User: How does a nanobody grip a site made mostly of loops, where hydrophobic side chains lie among charges and backbone groups?

Advisor: It has to cover the hydrophobic patches while giving partners to the polar groups it takes out of water. The target here is an archaeal methyltransferase type 11 domain-containing protein. All structures and outcomes are computed, not measured.

User: These are the sequences, numbered sequentially rather than by an antibody scheme.

Target: MSKLEIGSGNKPKEGYLHFDIRNNVNADVVGDAKNLPFKDEEFSEVYSRFFLEHLFRKDAKIALREMYRVLKKEGTLEIIVPNIACFCKLFLNESGQKKEWALNKIYGFENYAEDHHYFGYDEETLKNFLIETGFREIERVKTEEQYLYLRAIK

Starting nanobody: QVQLQESGGGLVQPGGSLRLSCAASGLTISDAILSWYRQAPGKERELVATTSDPRDFTQYADSVKGRFTISRDNAKNTVSLQMNSLKPEDTAVYYCNLIYLGSGRFSKYWGQGTQVTVSS

Computed backbone of the complex, before any changes:
Amino acid sequence: MSKLEIGSGNKPKEGYLHFDIRNNVNADVVGDAKNLPFKDEEFSEVYSRFFLEHLFRKDAKIALREMYRVLKKEGTLEIIVPNIACFCKLFLNESGQKKEWALNKIYGFENYAEDHHYFGYDEETLKNFLIETGFREIERVKTEEQYLYLRAIK
Amino acid sequence: QVQLQESGGGLVQPGGSLRLSCAASGLTISDAILSWYRQAPGKERELVATTSDPRDFTQYADSVKGRFTISRDNAKNTVSLQMNSLKPEDTAVYYCNLIYLGSGRFSKYWGQGTQVTVSS
Repeated sequence: MSKLEIGSGNKPKEGYLHFDIRNNVNADVVGDAKNLPFKDEEFSEVYSRFFLEHLFRKDAKIALREMYRVLKKEGTLEIIVPNIACFCKLFLNESGQKKEWALNKIYGFENYAEDHHYFGYDEETLKNFLIETGFREIERVKTEEQYLYLRAIK
Repeated sequence: QVQLQESGGGLVQPGGSLRLSCAASGLTISDAILSWYRQAPGKERELVATTSDPRDFTQYADSVKGRFTISRDNAKNTVSLQMNSLKPEDTAVYYCNLIYLGSGRFSKYWGQGTQVTVSS
């Protein structure tokens, strides 16, 4: 199977080669997604869940170009990030623990250095990043409002 | 049948050097991702270094940057780890790992490990 998961963490997707920057999550390959150790057009699918928001804006664009590079023509990207628009509304409309939870989803949890969020995405922003990278046929997959789940074609 | 055989471990004093070698048989390493991992007593296995022919990729754990050098010899089908300025905290079993992405599939192989002990 020529499927790549970037940022697998402790919840690796079955059937995928697992790539993560963290040394302690049993990834198949440890490394930085800004420079993937794979050939051009190696994979039919790239999957990334709760990864891109942990990168500064410019680094996220570099990682997306690498995801594009390693995908076969007609290959698919599936990418999932927190929907910052949803958590901003929650922060404004709630109090107490729910308000604090919304902050954690906007900024990330502070348990590890890798937990921090360095950029936030709504649907338009993520679609624009994917278009700018060269992806086409970008569509939002139906899921819970608090997640942006986009599917795109190389 | 793919096999990985590590060699070059041993006992060395702090500040010393060792060179580990991993010979692969049954598979050509030129299209493979090759890594060294280590596991110290009571700790989880951790990445030390990775190399891949596409893009002349190399990566090192922060704890070994500047001291360790990963290299490979495609003609001899071997990957090596030059370890300089060794410290007691480098004491571990070192494992060779190979990931092959041929034919739209991937396969993972591990060696049996070689012990490195850094002690006065």

Each round changes the parent, the best nanobody so far. What does S52A/F57L/R105I do?

Advisor: It ranks far worse, and no reliable pose emerges. In the parent's CDR2, S52 hydrogen-bonds to the backbone of target P37, while F57 rests against target N35 and P37. Alanine lacks that hydroxyl and leucine that ring, so either loss could matter. R105, in CDR3, has no steady contact.

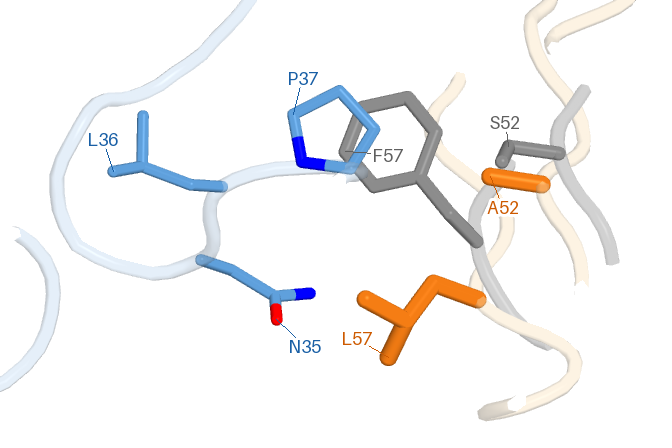
F57L and S52A near target N35, L36 and P37, with old side chains gray, new ones orange and target residues blue. The close-ups each come from a single predicted structure, whose polar contacts are dashed; the text goes by what most predictions agree on, which may be fewer bonds.

User: And D53Y/F57Y, both in CDR2?

Advisor: The predicted effect is positive, and this becomes the parent. Y57 keeps the ring contacts, adds target L36 and hydrogen-bonds to the backbone of target N35. Y53 only grazes target K39, so Y57 seems the likelier contributor.

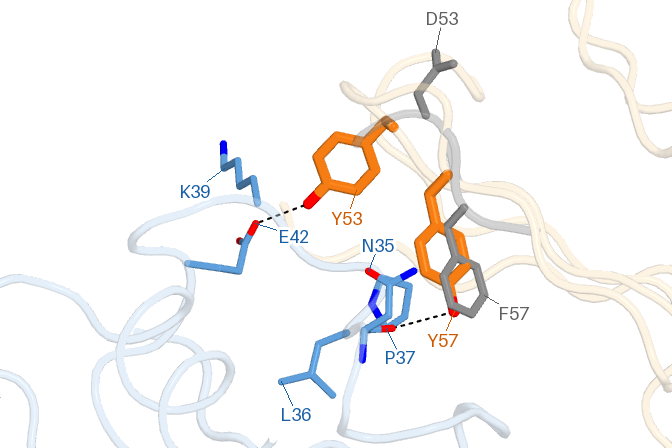
F57Y and D53Y beside target N35 to P37, K39 and E42.

User: What about Y53T/F106Y?

Advisor: It ranks about the same, so the parent stays. T53 makes no steady contact. In CDR3, Y106 gains a hydrogen bond to target D28 but leaves target Y16, and binder G104 loses its backbone bond to target M1. These may cancel out.

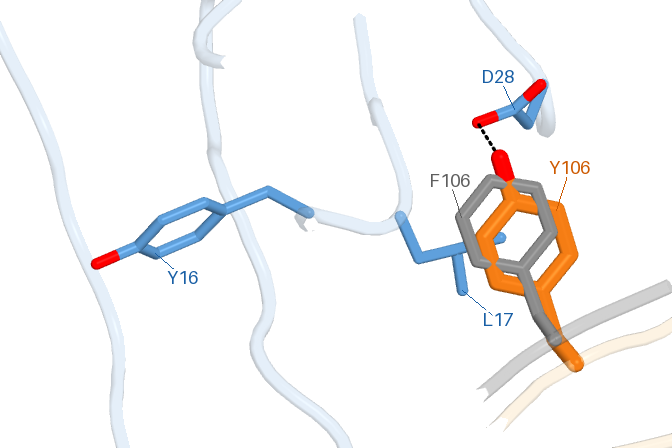
F106Y with target Y16, L17 and D28.

User: How does Y57F/F106Y fare?

Advisor: The modelled interaction gets weaker. Y106 makes the same trade as before, while F57 gives up target L36 and the bond to target N35. Since F106Y was tolerated in the previous pairing, the missing hydroxyl at 57 is the probable cause.

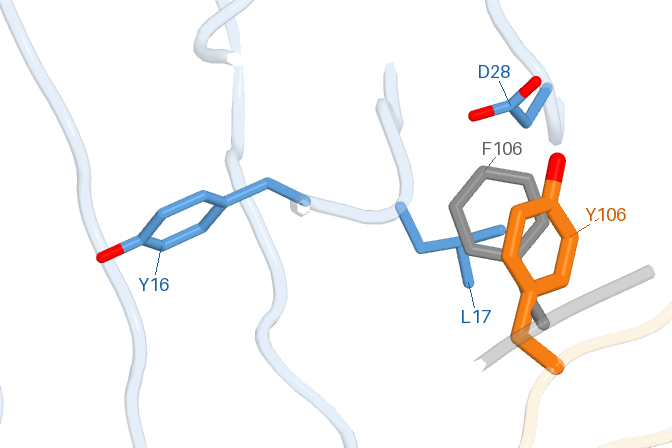
F106Y alongside target Y16, L17 and D28.

User: Next is Y57T/L101P/F106Y.

Advisor: That is predicted to bind much worse. The short T57 only brushes target N35 and P37. In CDR3, P101 swaps target E42 for F43 and gains a backbone bond to target S2, while Y106 again bonds to target D28. These gains apparently cannot offset the losses.

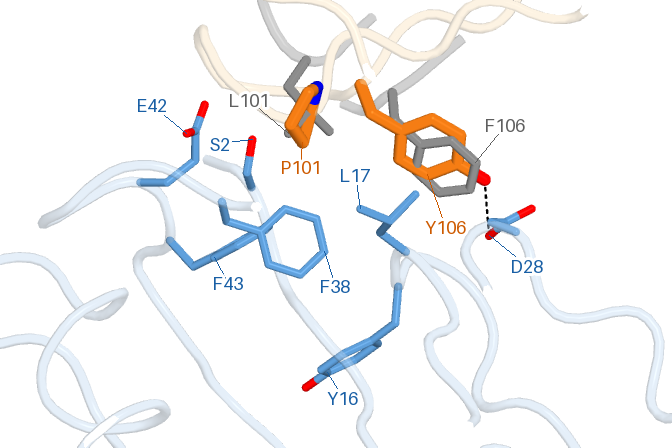
L101P and F106Y among target S2, L17, D28, F38, E42 and F43.

User: What happens with R55Y/I99K/R105D?

Advisor: The predicted effect is strongly negative, with no dependable pose. Binder R55 sat near the like charge of target R69, and I99 and R105 made only glancing contacts. Lysine at 99 may put a charge too near target L17 and V29, but the cause is unresolved.

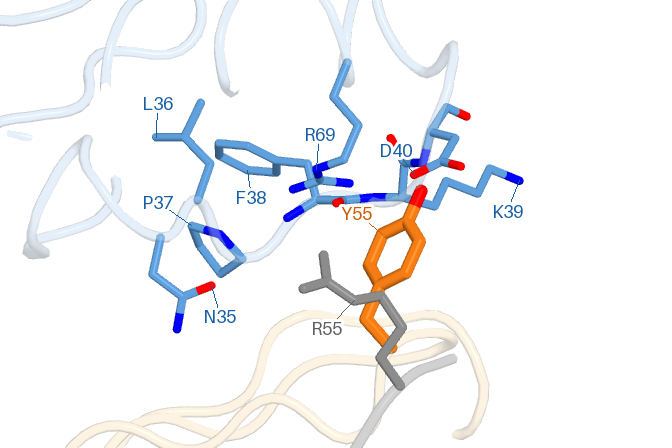
R55Y laid onto the parent's pose, near target N35 to D40 and R69.

User: And S52N/F106Y?

Advisor: It ranks far worse and cannot be placed with confidence. F106Y has kept a pose elsewhere, so suspicion falls on N52. Serine fits against target P37 and bonds to its backbone, and a larger amide may not fit there.

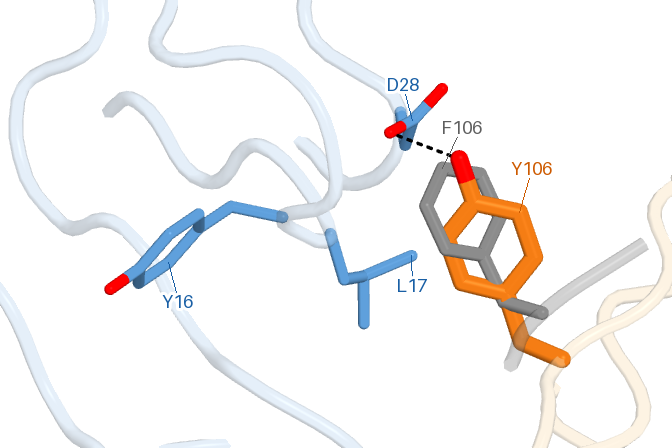
F106Y near target Y16, L17 and D28.

User: What does G104S/K108Y do in CDR3?

Advisor: The modelled interaction gets much weaker. Y108 hardly reaches target D28, where lysine formed a salt bridge. S104 loses glycine's backbone bonds to target M1 and S2, though binder G102 and S103 pick up similar ones. That makes the lost charge pair the likelier cost.

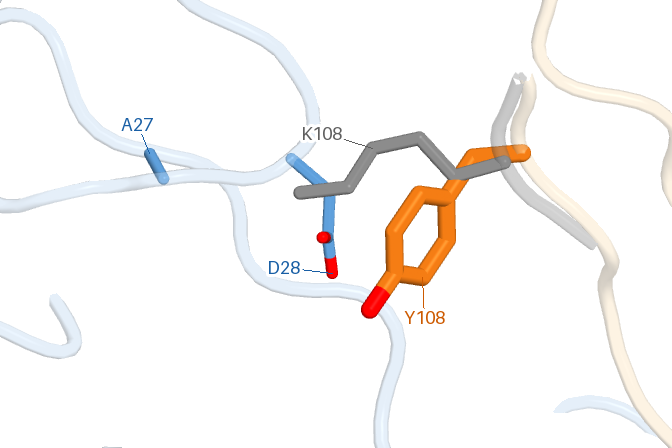
K108Y beside target A27 and D28.

User: How about Y57L/F106V?

Advisor: This pair is predicted to bind far worse. L57 loses target L36 and the bond to target N35, and V106 keeps only target L17, leaving Y16 and D28. Both spots seem to suit a broad ring better than a smaller aliphatic group.

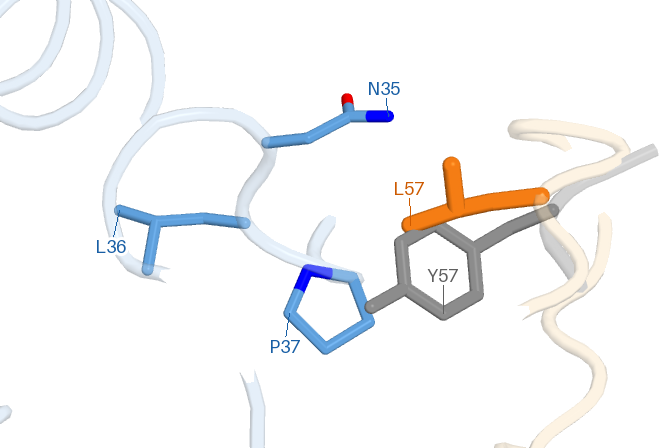
Y57L against target N35, L36 and P37.

User: And Q59Y/I99V/F106W?

Advisor: It ranks better and becomes the parent. In CDR2, Y59 lies against target G31 and D32, which glutamine only skimmed. V99 settles against target V29, and W106 still spans target Y16, L17 and D28. Closer packing may outweigh the loss of binder G104's backbone bonds, though no single change can be credited.

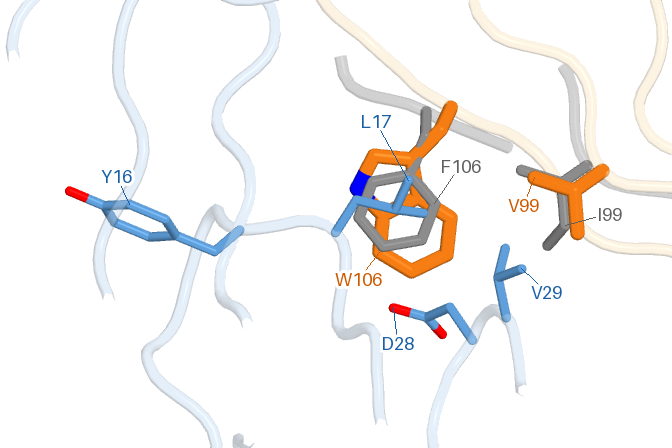
F106W and I99V with target Y16, L17, D28 and V29.

User: What follows from Y53E/Y57T?

Advisor: The predicted effect is negative. Y53 now leans on target K39, but glutamate finds no steady contact despite the opposite charge. T57 keeps only target P37, again lacking tyrosine's reach.

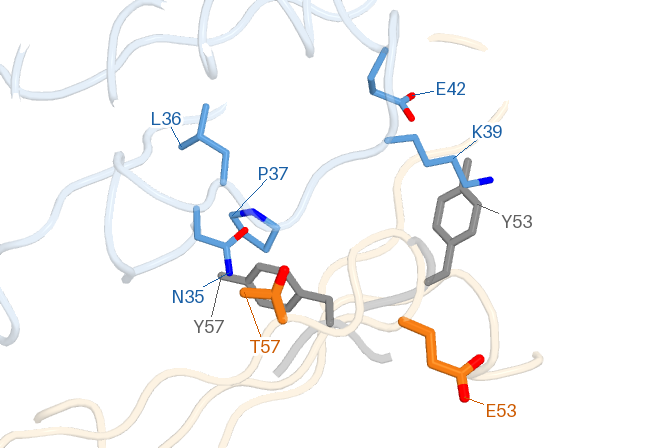
Y57T and Y53E near target N35 to P37, K39 and E42.

User: Consider S52W/Y53Q/P54L.

Advisor: It ranks far worse, without a trustworthy pose. The parent's three residues sit against target P37, F38 and K39. Tryptophan plausibly crowds serine's place, and removing proline may loosen CDR2.

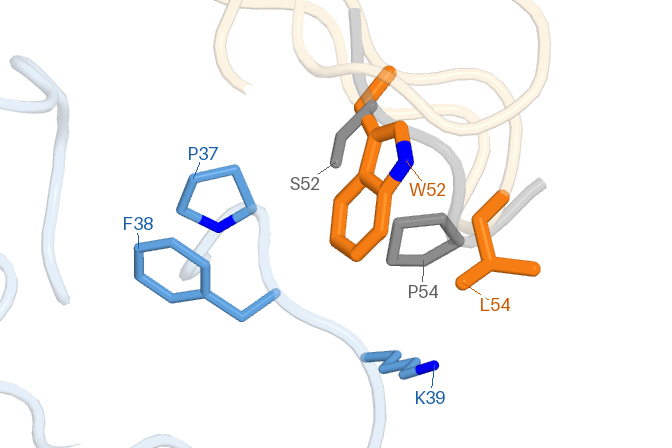
S52W and P54L by target P37, F38 and K39.

User: What about T50K/Y53N?

Advisor: The predicted effect is strongly negative, and the pose is again uncertain. In CDR2, T50 lightly meets target V30, where a long, charged lysine may fit poorly. The ring that met target K39 also goes.

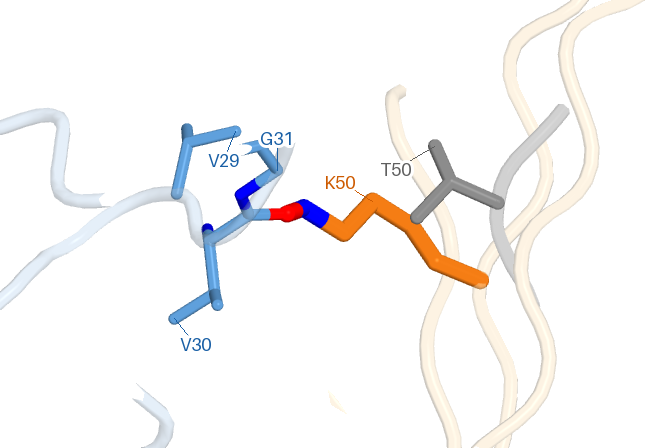
T50K near target V29, V30 and G31.

User: And S52R/Y57L?

Advisor: The modelled interaction gets far weaker. R52 keeps the backbone bond to target P37 and forms a salt bridge with target E42, but approaches the positive K39. L57 retains only target P37, and binder Y53 and Y59 lose contacts, suggesting a displaced loop.

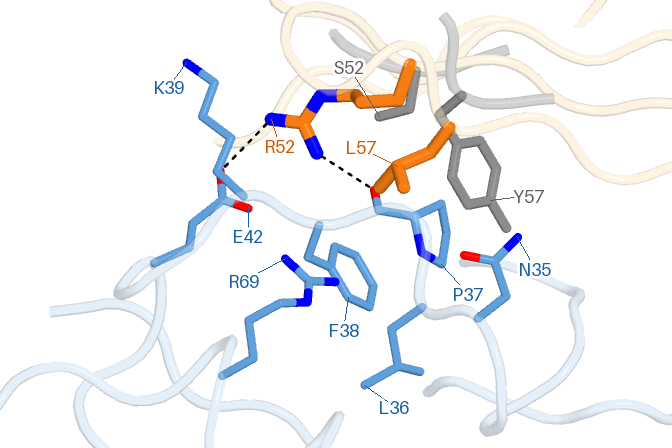
Y57L and S52R among target N35 to K39, E42 and R69.

User: How does P54R/Y100R do?

Advisor: It is predicted to bind better and becomes the parent. Proline rested on target F38 and K39. Arginine runs along target P37 and F38, hydrogen-bonds to N35 and the L36 backbone, and pairs with E66, despite the nearby positive R69. Binder W106 also gains a bond to target D28. Position 100, in CDR3, has no steady contact either way, so R54 probably drives the gain.

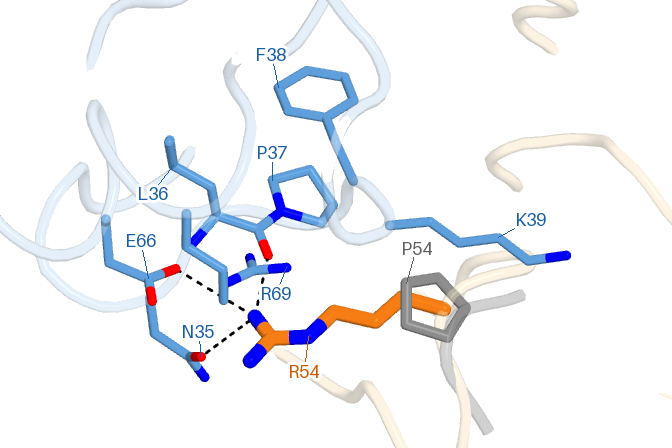
P54R with target N35 to K39, E66 and R69.

User: What does T50F/Y59N give?

Advisor: It ranks much worse. F50 reaches target P37, but binder R54 loses its hold on target P37 and R69. N59 only grazes target G31, where tyrosine covered G31 and D32. Crowding at 50 and lost coverage at 59 may both contribute.

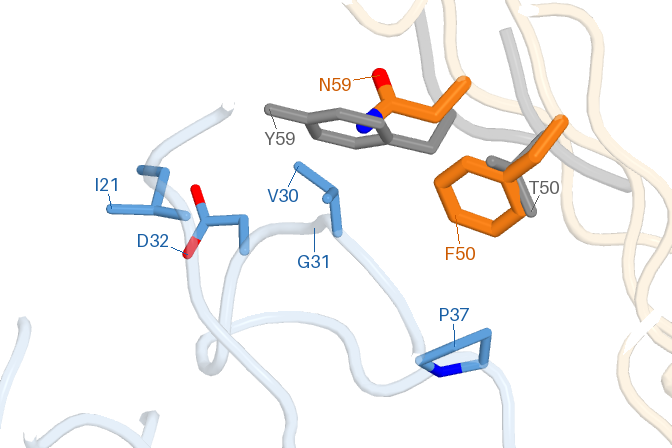
Y59N and T50F near target I21, V30 to D32 and P37.

User: And Y53D/R54P?

Advisor: Restoring these starting residues has a large negative predicted effect. In this parent, Y53 lies against target F38 and K39 and hydrogen-bonds to E42, whereas aspartate makes no steady contact. P54 meets only target K39. Binder R55 takes over the salt bridge with target E66, apparently without making up the difference.

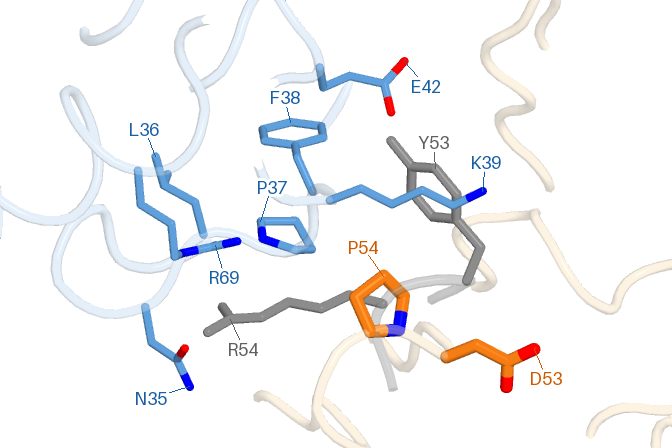
R54P and Y53D beside target N35 to K39, E42 and R69.

User: What about T50R/R54E?

Advisor: It is predicted to bind far worse, and no convincing pose forms. Glutamate would put a negative charge where arginine paired with target E66, and R50 may be too bulky beside target V30.

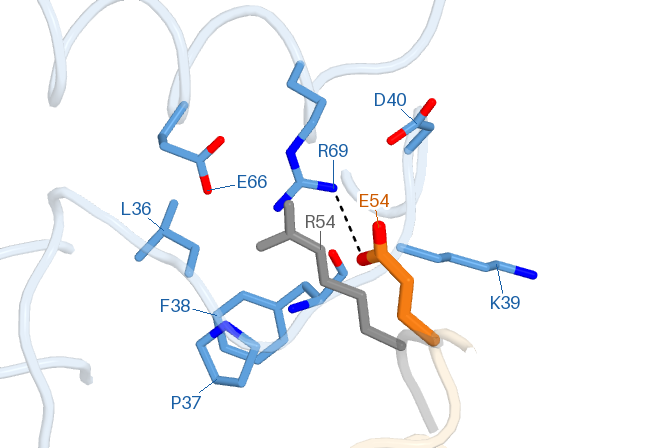
R54E near target L36 to D40, E66 and R69.

User: Which design is best overall?

Advisor: The one carrying D53Y/P54R/F57Y/Q59Y/I99V/Y100R/F106W. It ranks far better than the start, and its interface is predicted with confidence.

Final nanobody: QVQLQESGGGLVQPGGSLRLSCAASGLTISDAILSWYRQAPGKERELVATTSYRRDYTYYADSVKGRFTISRDNAKNTVSLQMNSLKPEDTAVYYCNLVRLGSGRWSKYWGQGTQVTVSS

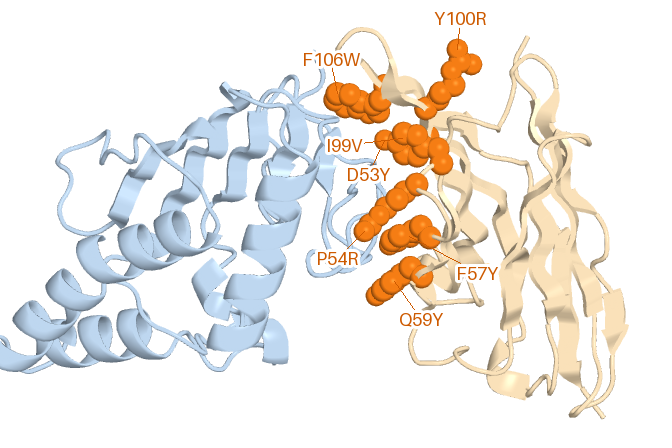
The whole final complex, with the target pale blue, the binder pale orange and the side chains that differ from the start as orange spheres.

User: So what does this target want from a binder?

Advisor: The predictions favor a CDR2 fitted to target N35 through K39, with a small hydroxyl at binder position 52, arginine at 54 reaching target E66, and tyrosine at 57 supplying both a ring and a hydrogen bond. Tyrosines at 53 and 59 extend the coverage, although 53 tolerated threonine in an earlier parent.

In CDR3, they favor a small hydrophobic residue at 99 against target V29, a large aromatic at 106 across target Y16 and L17, and a positive charge at 108 for target D28. Framework Y37 and L47 cover target V30.

Most of this is inferred from combined changes, but the predictions argue against bulk at 50, replacing serine at 52, nonaromatic residues at 57, a small side chain at 106, and giving up the positive charge at 54 or 108.